Reshaping an antibody against a TATA binding protein

A glutamate on a loop of the target sat among side chains from both chains of an antibody, offering them a negative charge and a short hydrocarbon stem. The target was the TATA binding protein of transcription factor TFIID from Haloferacaceae, possibly a single domain of it, and the binder was an antibody Fv. All structures here were computed, and every reported effect rests on a model's assessment of the interface, with nothing measured.

Target sequence: MVFTCDLENSINLSALAIHAGLENVEYEPEQFPGLIFRPPSIDSVALVFATGKVVITGVTNESLAADTIESVITLLEGVGM

Starting design: VH: QVQLVQSGAEVKKPGESVKVSCKASGYTFTDYYIHWVRQAPGQGLEWMGWIYLEDGNTQYNEKFKGRVTITADKSTSTAYMELSSLRSEDTAVYYCARLNFRSGYWGQGTTVTVSS VL: DIQMTQSPSSLSASVGDRVTITCKASQNILFLLAWYQQKPGKAPKLLISSASKLQSGVPSRFSGSGSGTDFTLTISSLQPEDFATYFCQQNLLSLRTFGQGTKVEIK

Predicted starting complex, target first:
Amino acid sequence: MVFTCDLENSINLSALAIHAGLENVEYEPEQFPGLIFRPPSIDSVALVFATGKVVITGVTNESLAADTIESVITLLEGVGM
Amino acid sequence: QVQLVQSGAEVKKPGESVKVSCKASGYTFTDYYIHWVRQAPGQGLEWMGWIYLEDGNTQYNEKFKGRVTITADKSTSTAYMELSSLRSEDTAVYYCARLNFRSGYWGQGTTVTVSS
Amino acid sequence: DIQMTQSPSSLSASVGDRVTITCKASQNILFLLAWYQQKPGKAPKLLISSASKLQSGVPSRFSGSGSGTDFTLTISSLQPEDFATYFCQQNLLSLRTFGQGTKVEIK
């Protein structure tokens, strides 16, 4: 299932990629404008955009979607956002 | 401290337009959306639209599309909402707000009275 | 659009009462819900974000719970300054929608 939410806060995707670690992200802005984040303990994918939009996919239920967005928020807090 | 300071009260006649300003301070203006929300006397909150200050993109409530225009001036950190073709039903307090997933900062409100 | 439905529309209560207000979303909004307090002539004040996260300076008698579509705001022991109107608001979509409000009045 797919969930979309808007955090309504600009995100520095380069800083986020560095903080999240290479094994957990794919960020190739020339190919795709979003950052692809795979939380290490959740079977899910978060697409994070510089506008603050987040697309959550690869989840089988809403509880995993909630866990995934919490993981994204924790990551943002780690870079002072 | 985040502050949103709105322009003063307006009295208008049907068919006129009103433009309300919202000056932001205490944060990086272009990092956030500004929403416009109105409240008719004794009624609930009604979302009118937003502007994302980095790129100038807007979205409007379909109820107001065609009558509402939201703009911003980055150099003065000020957002604007203009409502045209006013009717008596547009009498309300108009708020600007900086909303996101964890915070909500509101201007003091601007009373717009439309009377014949 | 995501419709937000509050219950009740109004209530009368005494100081010290436990007050419960509910909010239903027309679709799953995860935990992305805010609760606001509004006093006459004033702008809304954020009490709770993300369904349950109490804002700084908000008394601990306020609490929020729920996820998905069903959410609850609780005031454990009502105080004189708590007589106000309370709104829920979804934060999933940037197209914001609000509950119709719950007016809490002195009995």
């Amino acid at each position: 299932m797919v969930f979309t939410c808007d955090l309504e806060n600009s995100i520095n995707l380069s800083a986020l990629a560095i903080h999240a670690g290479l094994e957990n992200v794919e960020y190739e802005p020339e190919q795709f404008p979003g950052l692809i984040f795979r939380p290490p303990s959740i079977d899910s994918v978060a697409l994070v955009f510089a506008t603050g939009k987040v697309v959550i996919t690869g989840v089988t239920n809403e509880s995993l979607a909630a866990d995934t967005i919490e993981s994204v928020i924790t990551l943002l807090e780690g870079v002072g956002m | 401290q985040v502050q949103l300071v709105q322009s003063g009260a307006e009295v208008k006649k049907p068919g006129e337009s009103v433009k309300v300003s919202c000056k932001a301070s205490g944060y990086t203006f272009t990092d956030y959306y500004i929403h416009w929300v109105r409240q008719a006397p004794g009624q609930g909150l009604e979302w009118m639209g937003w502007i994302y200050l980095e790129d100038g993109n807007t979205q409007y409530n379909e109820k107001f599309k065609g009558r509402v225009t939201i703009t911003a001036d980055k150099s003065t950190s000020t957002a604007y909402m203009e409502l045209s073709s006013l009717r008596s039903e547009d009498t309300a307090v108009y708020y600007c707000a900086r909303l996101n997933f964890r915070s909500g900062y509101w201007g003091q409100g601007t009373t717009v009275t439309v009377s014949s | 659009d995501i419709q937000m439905t509050q219950s009740p529309s109004s209530l009368s209560a005494s100081v010290g009462d436990r007050v419960t207000i509910t909010c239903k979303a027309s679709q799953n909004i995860l935990f992305l819900l805010a609760w606001y307090q509004q006093k006459p002539g004033k702008a809304p004040k954020l009490l709770i974000s993300s369904a349950s996260k109490l804002q700084s300076g908000v008394p601990s008698r306020f609490s929020g719970s729920g996820s998905g579509t069903d959410f609850t705001l609780t005031i454990s022991s009502l105080q004189p300054e708590d007589f106000a109107t309370y709104f829920c608001q979804q934060n999933l979509l940037s197209l914001r929608t609000f509950g119709q409000g719950t007016k809490v009045e002195i009995k």

Numbering runs sequentially along each chain and follows no antibody scheme. Binder residues are marked HC for the heavy chain or LC for the light chain, and unmarked residues belong to the target.

The glutamate was Glu8. In the starting model it formed a salt bridge with LC Arg96 and a hydrogen bond with HC His35, while HC Tyr33 and HC Asn100 lay against it. The site also took in a strand bearing Phe3, Cys5 and Asp6 and a helical face running from Glu62 to Glu77. Each round was made on the working design, the best one so far, and compared with it.

Following the change of LC leucine 30 to tyrosine in the first round, predicted binding was greatly reduced. This leucine in CDR-L1 had rested on Phe3 and Ala65, a nonpolar patch where strand met helix. The variant could not be placed on the target with confidence, so its contacts were unknown. A long, rigid ring with a polar tip may have fitted poorly where a compact aliphatic group had sat. The leucine stayed.

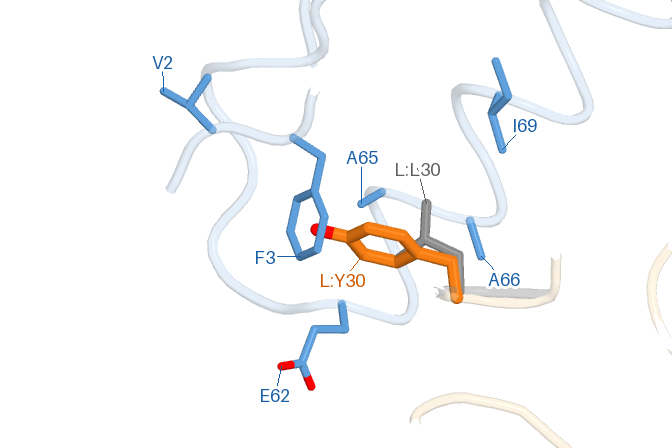
LC leucine 30 to tyrosine, laid onto the earlier pose near Phe3 and Ala65, with the old side chain gray, the new one orange and target residues blue. Only one of the repeated predictions is pictured each time, with dashes for its possible hydrogen bonds; the text goes by what most predictions agree on, which may be fewer bonds.

Relative to the working design, HC tyrosine 33 to leucine seemed to disfavor complex formation strongly in the model. The tyrosine, in CDR-H1, had hydrogen-bonded to Asp6 and Lys53 while lying against Glu8. No reliable pose emerged for the variant. Leucine has neither a hydroxyl nor a flat ring, and either loss could have mattered, so the tyrosine was kept.

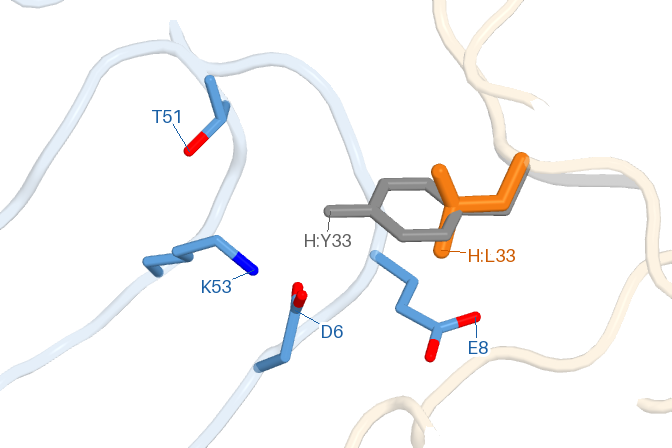
HC tyrosine 33 to leucine, overlaid on the earlier pose beside Asp6, Glu8 and Lys53.

The third round changed HC asparagine 100 to valine, which sharply weakened the predicted interaction. The asparagine, in CDR-H3, had lain against Glu8, and without it the model found no convincing arrangement. Valine branches close to the backbone and its side chain cannot form hydrogen bonds, which plausibly suited this polar loop badly. The change was dropped.

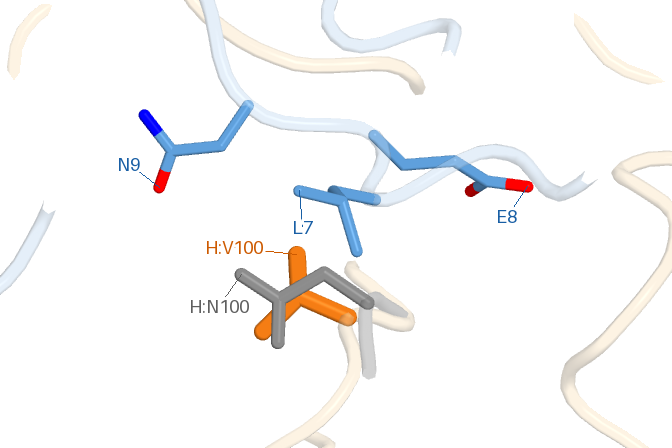
HC asparagine 100 to valine, superimposed on the earlier pose near Leu7, Glu8 and Asn9.

With LC phenylalanine 31 changed to valine, the interface was predicted to become stronger. The CDR-L1 ring had spread across Ala66, Ile69, Glu70 and Ile73 on the helix, whereas valine touched only Glu70. Elsewhere, HC Asn100 gained a hydrogen bond to Asn9, and HC Phe101 gained a backbone-to-backbone hydrogen bond with Leu7 and contact with Leu76. HC Arg102 lost its salt bridge to Glu77, and LC Ser94 its packing on Asp6. Removing bulk may have let CDR-H3 settle more closely against the target, a reminder that a well-packed residue can still constrain the rest of an interface. This variant became the working design.

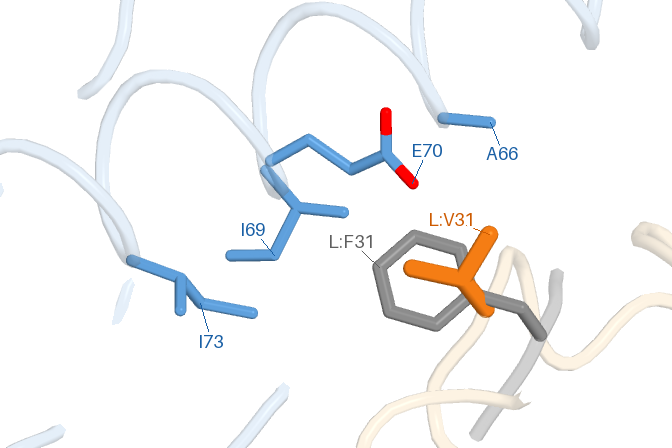
LC phenylalanine 31 to valine, facing Ala66, Ile69, Glu70 and Ile73.

After LC serine 94 was changed to arginine, computed binding fell steeply. In the working design this CDR-L3 serine hydrogen-bonded to Asp6 and Glu8. Arginine might seem a natural partner for acidic residues, yet the variant had no dependable pose. There may have been too little room for it, and its charge would have been near LC Arg96 and the target's Lys53. Serine was retained.

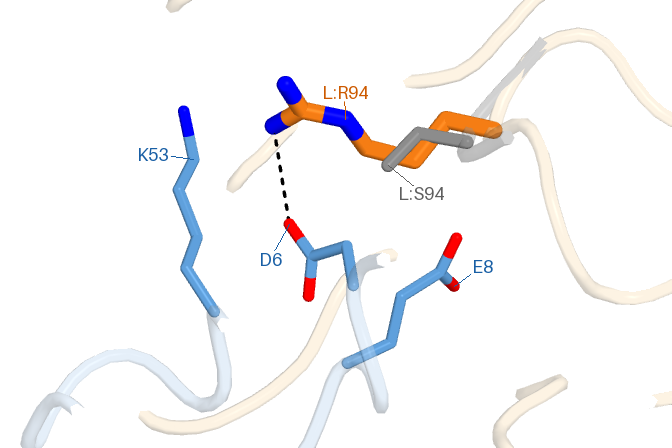
LC serine 94 to arginine, with Asp6, Glu8 and Lys53 of the target.

The sixth round paired HC tyrosine 33 to asparagine with LC asparagine 28 to glutamate, and together they appeared to disfavor the modelled complex heavily. The tyrosine had lain against Asp6 and Glu8 and hydrogen-bonded to Asp6 and Lys53. LC Asn28, in CDR-L1, had touched Phe3 and hydrogen-bonded to Glu62. The variant's position on the target was uncertain. One change shortened a well-connected side chain and the other probably brought like charges together, but their effects could not be separated. Neither was kept.

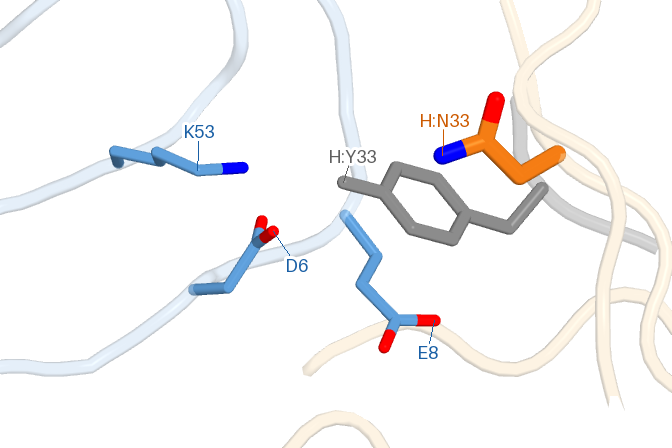
HC tyrosine 33 to asparagine, laid onto the earlier pose near Asp6, Glu8 and Lys53.

Changing HC aspartate 31 to threonine strengthened the predicted interaction. The CDR-H1 aspartate had touched Ser10 and made hydrogen bonds to it through the backbone, while threonine only grazed Glu8 and Asn9. HC Phe101 gained contact with Asn9, and LC Lys53 with Glu77. Against this, HC Tyr52 lost its hydrogen bond to Ser10, and LC Leu32 its contact with Ile69. These exchanges did not clearly explain the gain, although shedding a negative charge near an acidic surface may have helped. The threonine was carried forward.

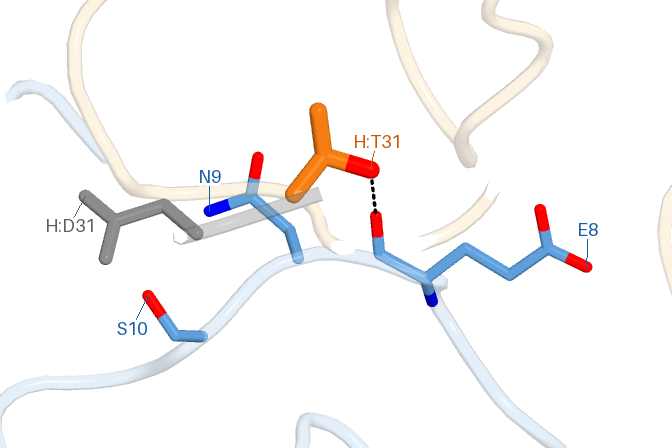
HC aspartate 31 to threonine, beside Glu8, Asn9 and Ser10.

When LC leucine 30 was changed to aspartate, the computed interface became much weaker. The leucine by then covered Phe3, Ala65, Ala66 and Ile69, and the variant yielded no trustworthy pose. A carboxylate would be costly to bury on that patch, especially with Glu62 nearby. Taken with the tyrosine result, this suggested that the position needed both nonpolar character and moderate size. Leucine remained.

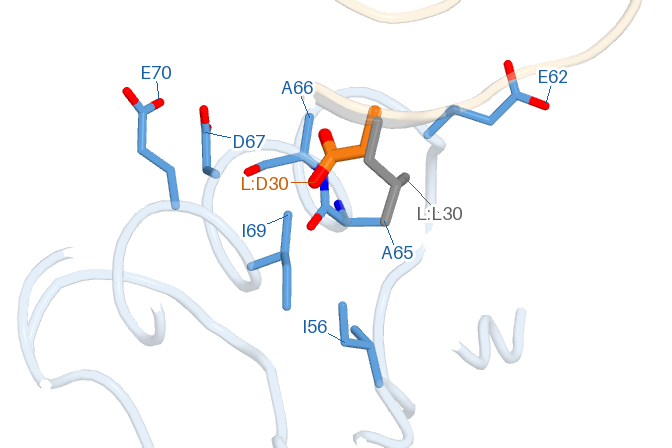
LC leucine 30 to aspartate, overlaid on the earlier pose near Glu62, Ala65, Ala66 and Ile69.

Following HC leucine 53 to proline, predicted binding was severely reduced. This CDR-H2 leucine had no consistent contact with the target, so lost contacts could not explain why the variant failed to find a convincing pose. Proline restricts the backbone and removes its amide hydrogen, and it may have distorted the loop carrying HC Tyr52. The change was discarded.

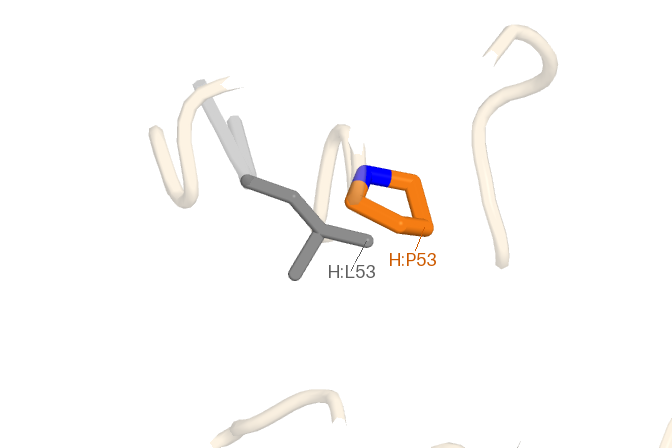
HC leucine 53 to proline, with no target residue close enough to be drawn.

The tenth round combined HC tyrosine 33 to asparagine with HC phenylalanine 101 to valine, and the pair seemed to disfavor complex formation markedly in the prediction. Asparagine touched Glu8 and hydrogen-bonded to it, but gave up the tyrosine's hydrogen bond and packing with Asp6. Valine, in CDR-H3, still reached Leu7 and Ile73, but lost Asn9, Leu76 and the backbone hydrogen bond with Leu7. HC Arg102 picked up contact with Ile73. The smaller side chains covered less of the target, though the cost could not be assigned to either alone. Both aromatic residues stayed.

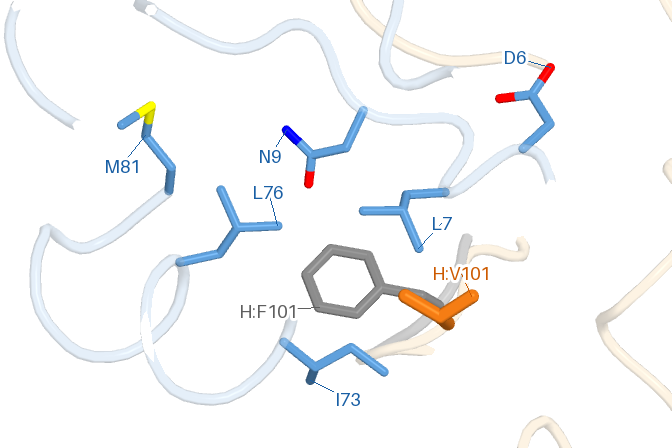
HC phenylalanine 101 to valine, among Leu7, Asn9, Ile73 and Leu76.

Changing HC tyrosine 33 to phenylalanine greatly weakened the modelled interaction. The tyrosine had hydrogen-bonded to Asp6 and lain against Asp6 and Glu8, and the variant could not be positioned reliably. Because only the hydroxyl had been removed, the result suggested that a ring alone was insufficient in these charged surroundings. Tyrosine was again retained.

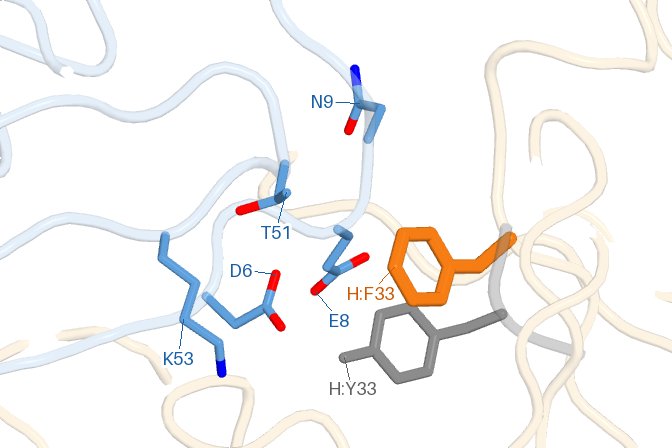
HC tyrosine 33 to phenylalanine, near Asp6, Glu8 and Lys53.

Under the change of HC phenylalanine 101 to tyrosine, the interface was expected to become stronger. The new residue preserved the backbone hydrogen bond with Leu7 and the packing against Leu7, Asn9, Ile73 and Leu76, and it added a hydrogen bond to the backbone of Met81. The hydroxyl thus appeared to find a polar partner at the rim of a largely nonpolar patch without displacing the ring. The change entered the working design.

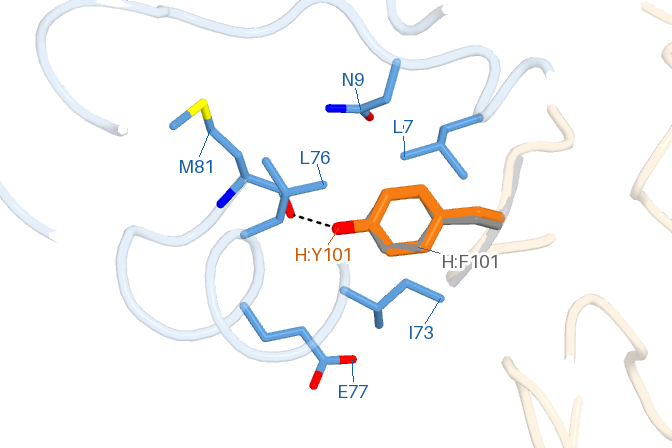
HC phenylalanine 101 to tyrosine, with Leu7, Asn9, Ile73, Leu76 and Met81.

After HC tyrosine 32 was changed to threonine, predicted binding was essentially unaltered. This CDR-H1 tyrosine had only brushed Glu8 and Asn9. Threonine made no lasting contact, although HC Thr31 gained a hydrogen bond to Ser10. The ring apparently contributed little, but replacing it offered no advantage and the working design stood.

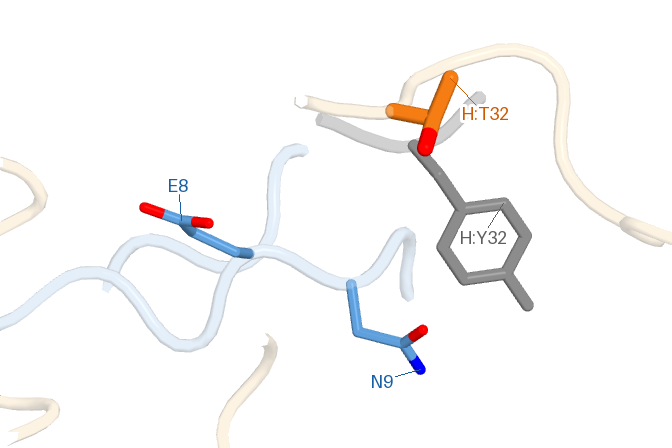
HC tyrosine 32 to threonine, near Glu8 and Asn9.

Relative to the working design, HC tyrosine 32 to histidine seemed to leave modelled complex formation about the same. Histidine skimmed Glu8 and Asn9 much as tyrosine had. The tolerance of such different side chains fitted a position on the fringe of the interface. The change was not adopted.

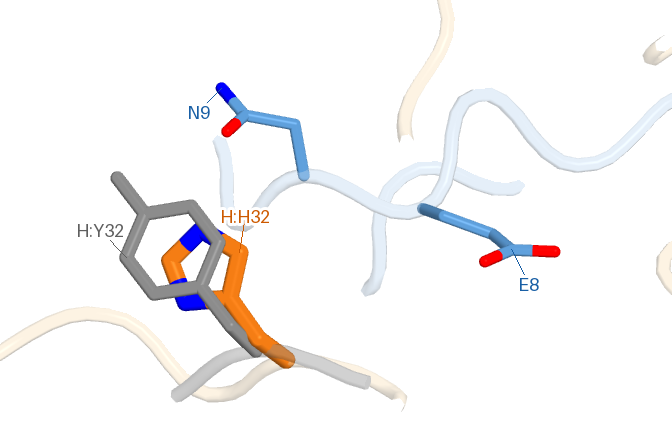
HC tyrosine 32 to histidine, near Glu8 and Asn9.

Changing HC leucine 99 to threonine left the predicted interaction much as it was. Old and new side chains alike made only glancing contact with Glu8. Although it directly preceded HC Asn100 in CDR-H3, this position probably presented too little to the target for its polarity to matter. Leucine was kept.

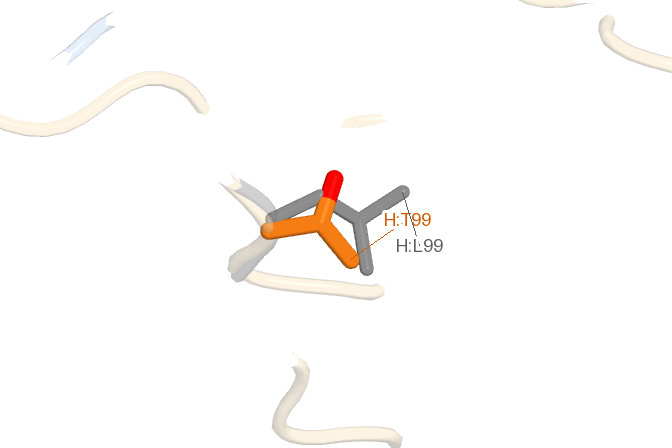
HC leucine 99 to threonine, with no target residue near enough to be shown.

With HC glutamate 54 changed to lysine, the computed interface became neither appreciably stronger nor weaker. Neither residue held a contact with the target from this CDR-H2 position. Adding positive charge against an acidic target evidently achieved little without a partner in reach, and the glutamate stayed.

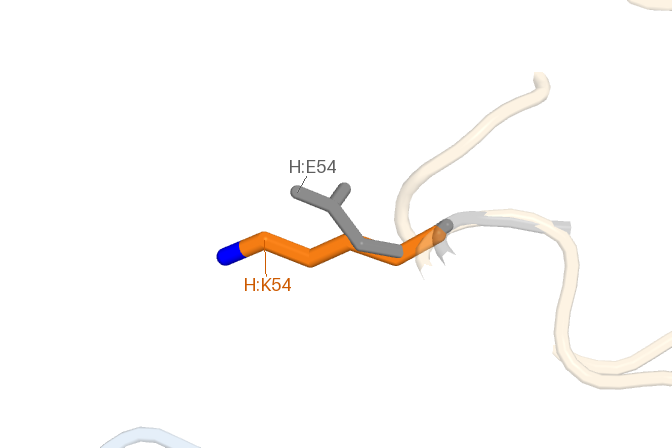
HC glutamate 54 to lysine, with no target residue close enough to appear.

Following the paired changes of LC lysine 53 to arginine and LC arginine 96 to lysine, predicted binding was enhanced. LC Lys53, in CDR-L2, had formed a hydrogen bond with Thr74 and a salt bridge with Glu77. Arginine kept these, added a salt bridge to Glu70 and lay against Ile73 and Glu77. In CDR-L3, LC Lys96 maintained the salt bridge to Glu8. LC Leu92 regained a backbone hydrogen bond with Asp6 that had been present at the start, and LC Ser94 gained packing on Glu8. LC Asn28 lost its packing on Glu62, and LC Val31 its contact with Glu70. The broad guanidinium group seemed well suited to spanning the glutamates of the helix, but neither change was tested alone, so the gain belonged to the pair. Both were carried forward.

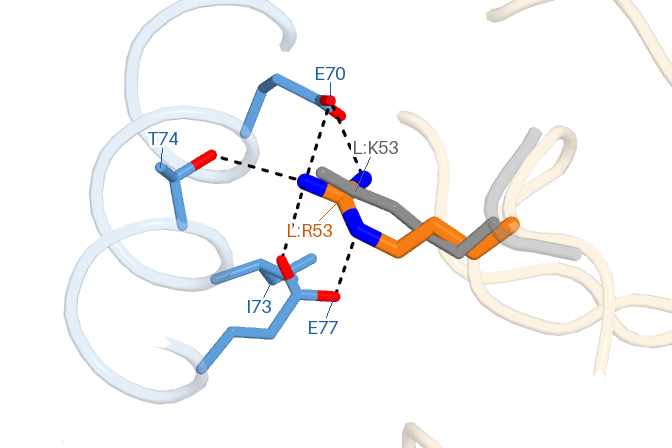
LC lysine 53 to arginine, facing Glu70, Ile73, Thr74 and Glu77.

Compared with the working design, HC tyrosine 33 to glycine appeared to disfavor the predicted complex strongly. By this stage the tyrosine's only steady contact was with Glu8, and glycine made none. HC Trp50 came into contact with Glu8 and LC Asn28 with Glu62, while LC Ser94 lost its packing on Glu8. Removing the side chain probably left a gap and a more flexible backbone, for which these shifts did not compensate. The tyrosine was kept.

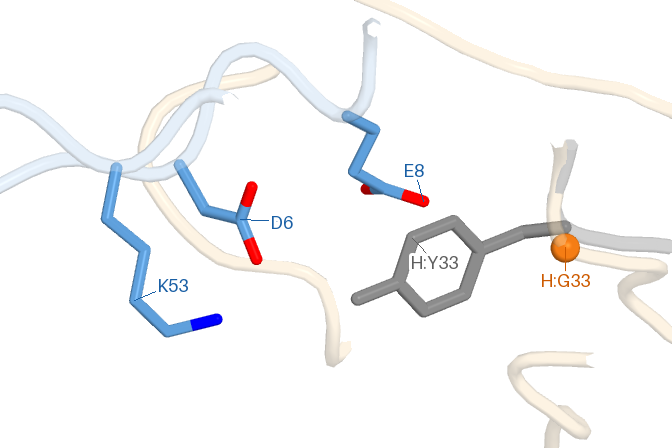
HC tyrosine 33 to glycine, beside Asp6, Glu8 and Lys53.

The best design overall came from the seventeenth round and carried HC Thr31, HC Tyr101, LC Val31, LC Arg53 and LC Lys96. It was predicted to bind far better than the start, and its interface was modelled with confidence. In that model HC Thr31, through a backbone hydrogen bond, and HC Tyr52 again engaged Ser10.

Final design: VH: QVQLVQSGAEVKKPGESVKVSCKASGYTFTTYYIHWVRQAPGQGLEWMGWIYLEDGNTQYNEKFKGRVTITADKSTSTAYMELSSLRSEDTAVYYCARLNYRSGYWGQGTTVTVSS VL: DIQMTQSPSSLSASVGDRVTITCKASQNILVLLAWYQQKPGKAPKLLISSASRLQSGVPSRFSGSGSGTDFTLTISSLQPEDFATYFCQQNLLSLKTFGQGTKVEIK

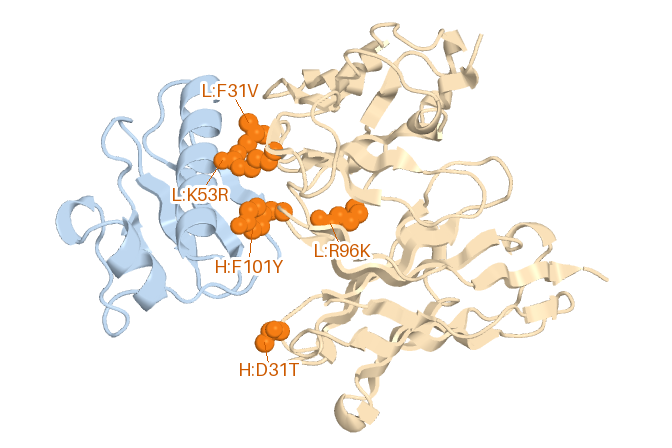
The whole final complex, with the target pale blue, the binder pale orange and the side chains that differ from the start as orange spheres.

The predictions favored a binder that enclosed Glu8, with tyrosine at HC 33, polar partners at HC His35 and HC Asn100, a small serine at LC 94 and a positive charge at LC 96. Along the same strand and loop, LC Leu92 and HC Tyr101 made backbone hydrogen bonds with Asp6 and Leu7. The nonpolar patches suited leucine at LC 30, over Phe3, Ala65 and Ile69, and tyrosine at HC 101, covering Leu7, Ile73 and Leu76 while reaching the Met81 backbone. On the helix, the favored design placed arginine at LC 53 between Glu70 and Glu77, a modest side chain at LC 31 and a neutral amide at LC 28 beside Glu62. At HC 31, threonine was preferred to aspartate.

The predictions argued against replacing HC Tyr33, even with phenylalanine, and against a bulky or acidic residue at LC 30, valine at HC 100, arginine at LC 94 and proline at HC 53. The changes tried at HC 32, HC 54 and HC 99 made little difference. Positive charge appeared useful only where it had both room and an acidic partner within reach.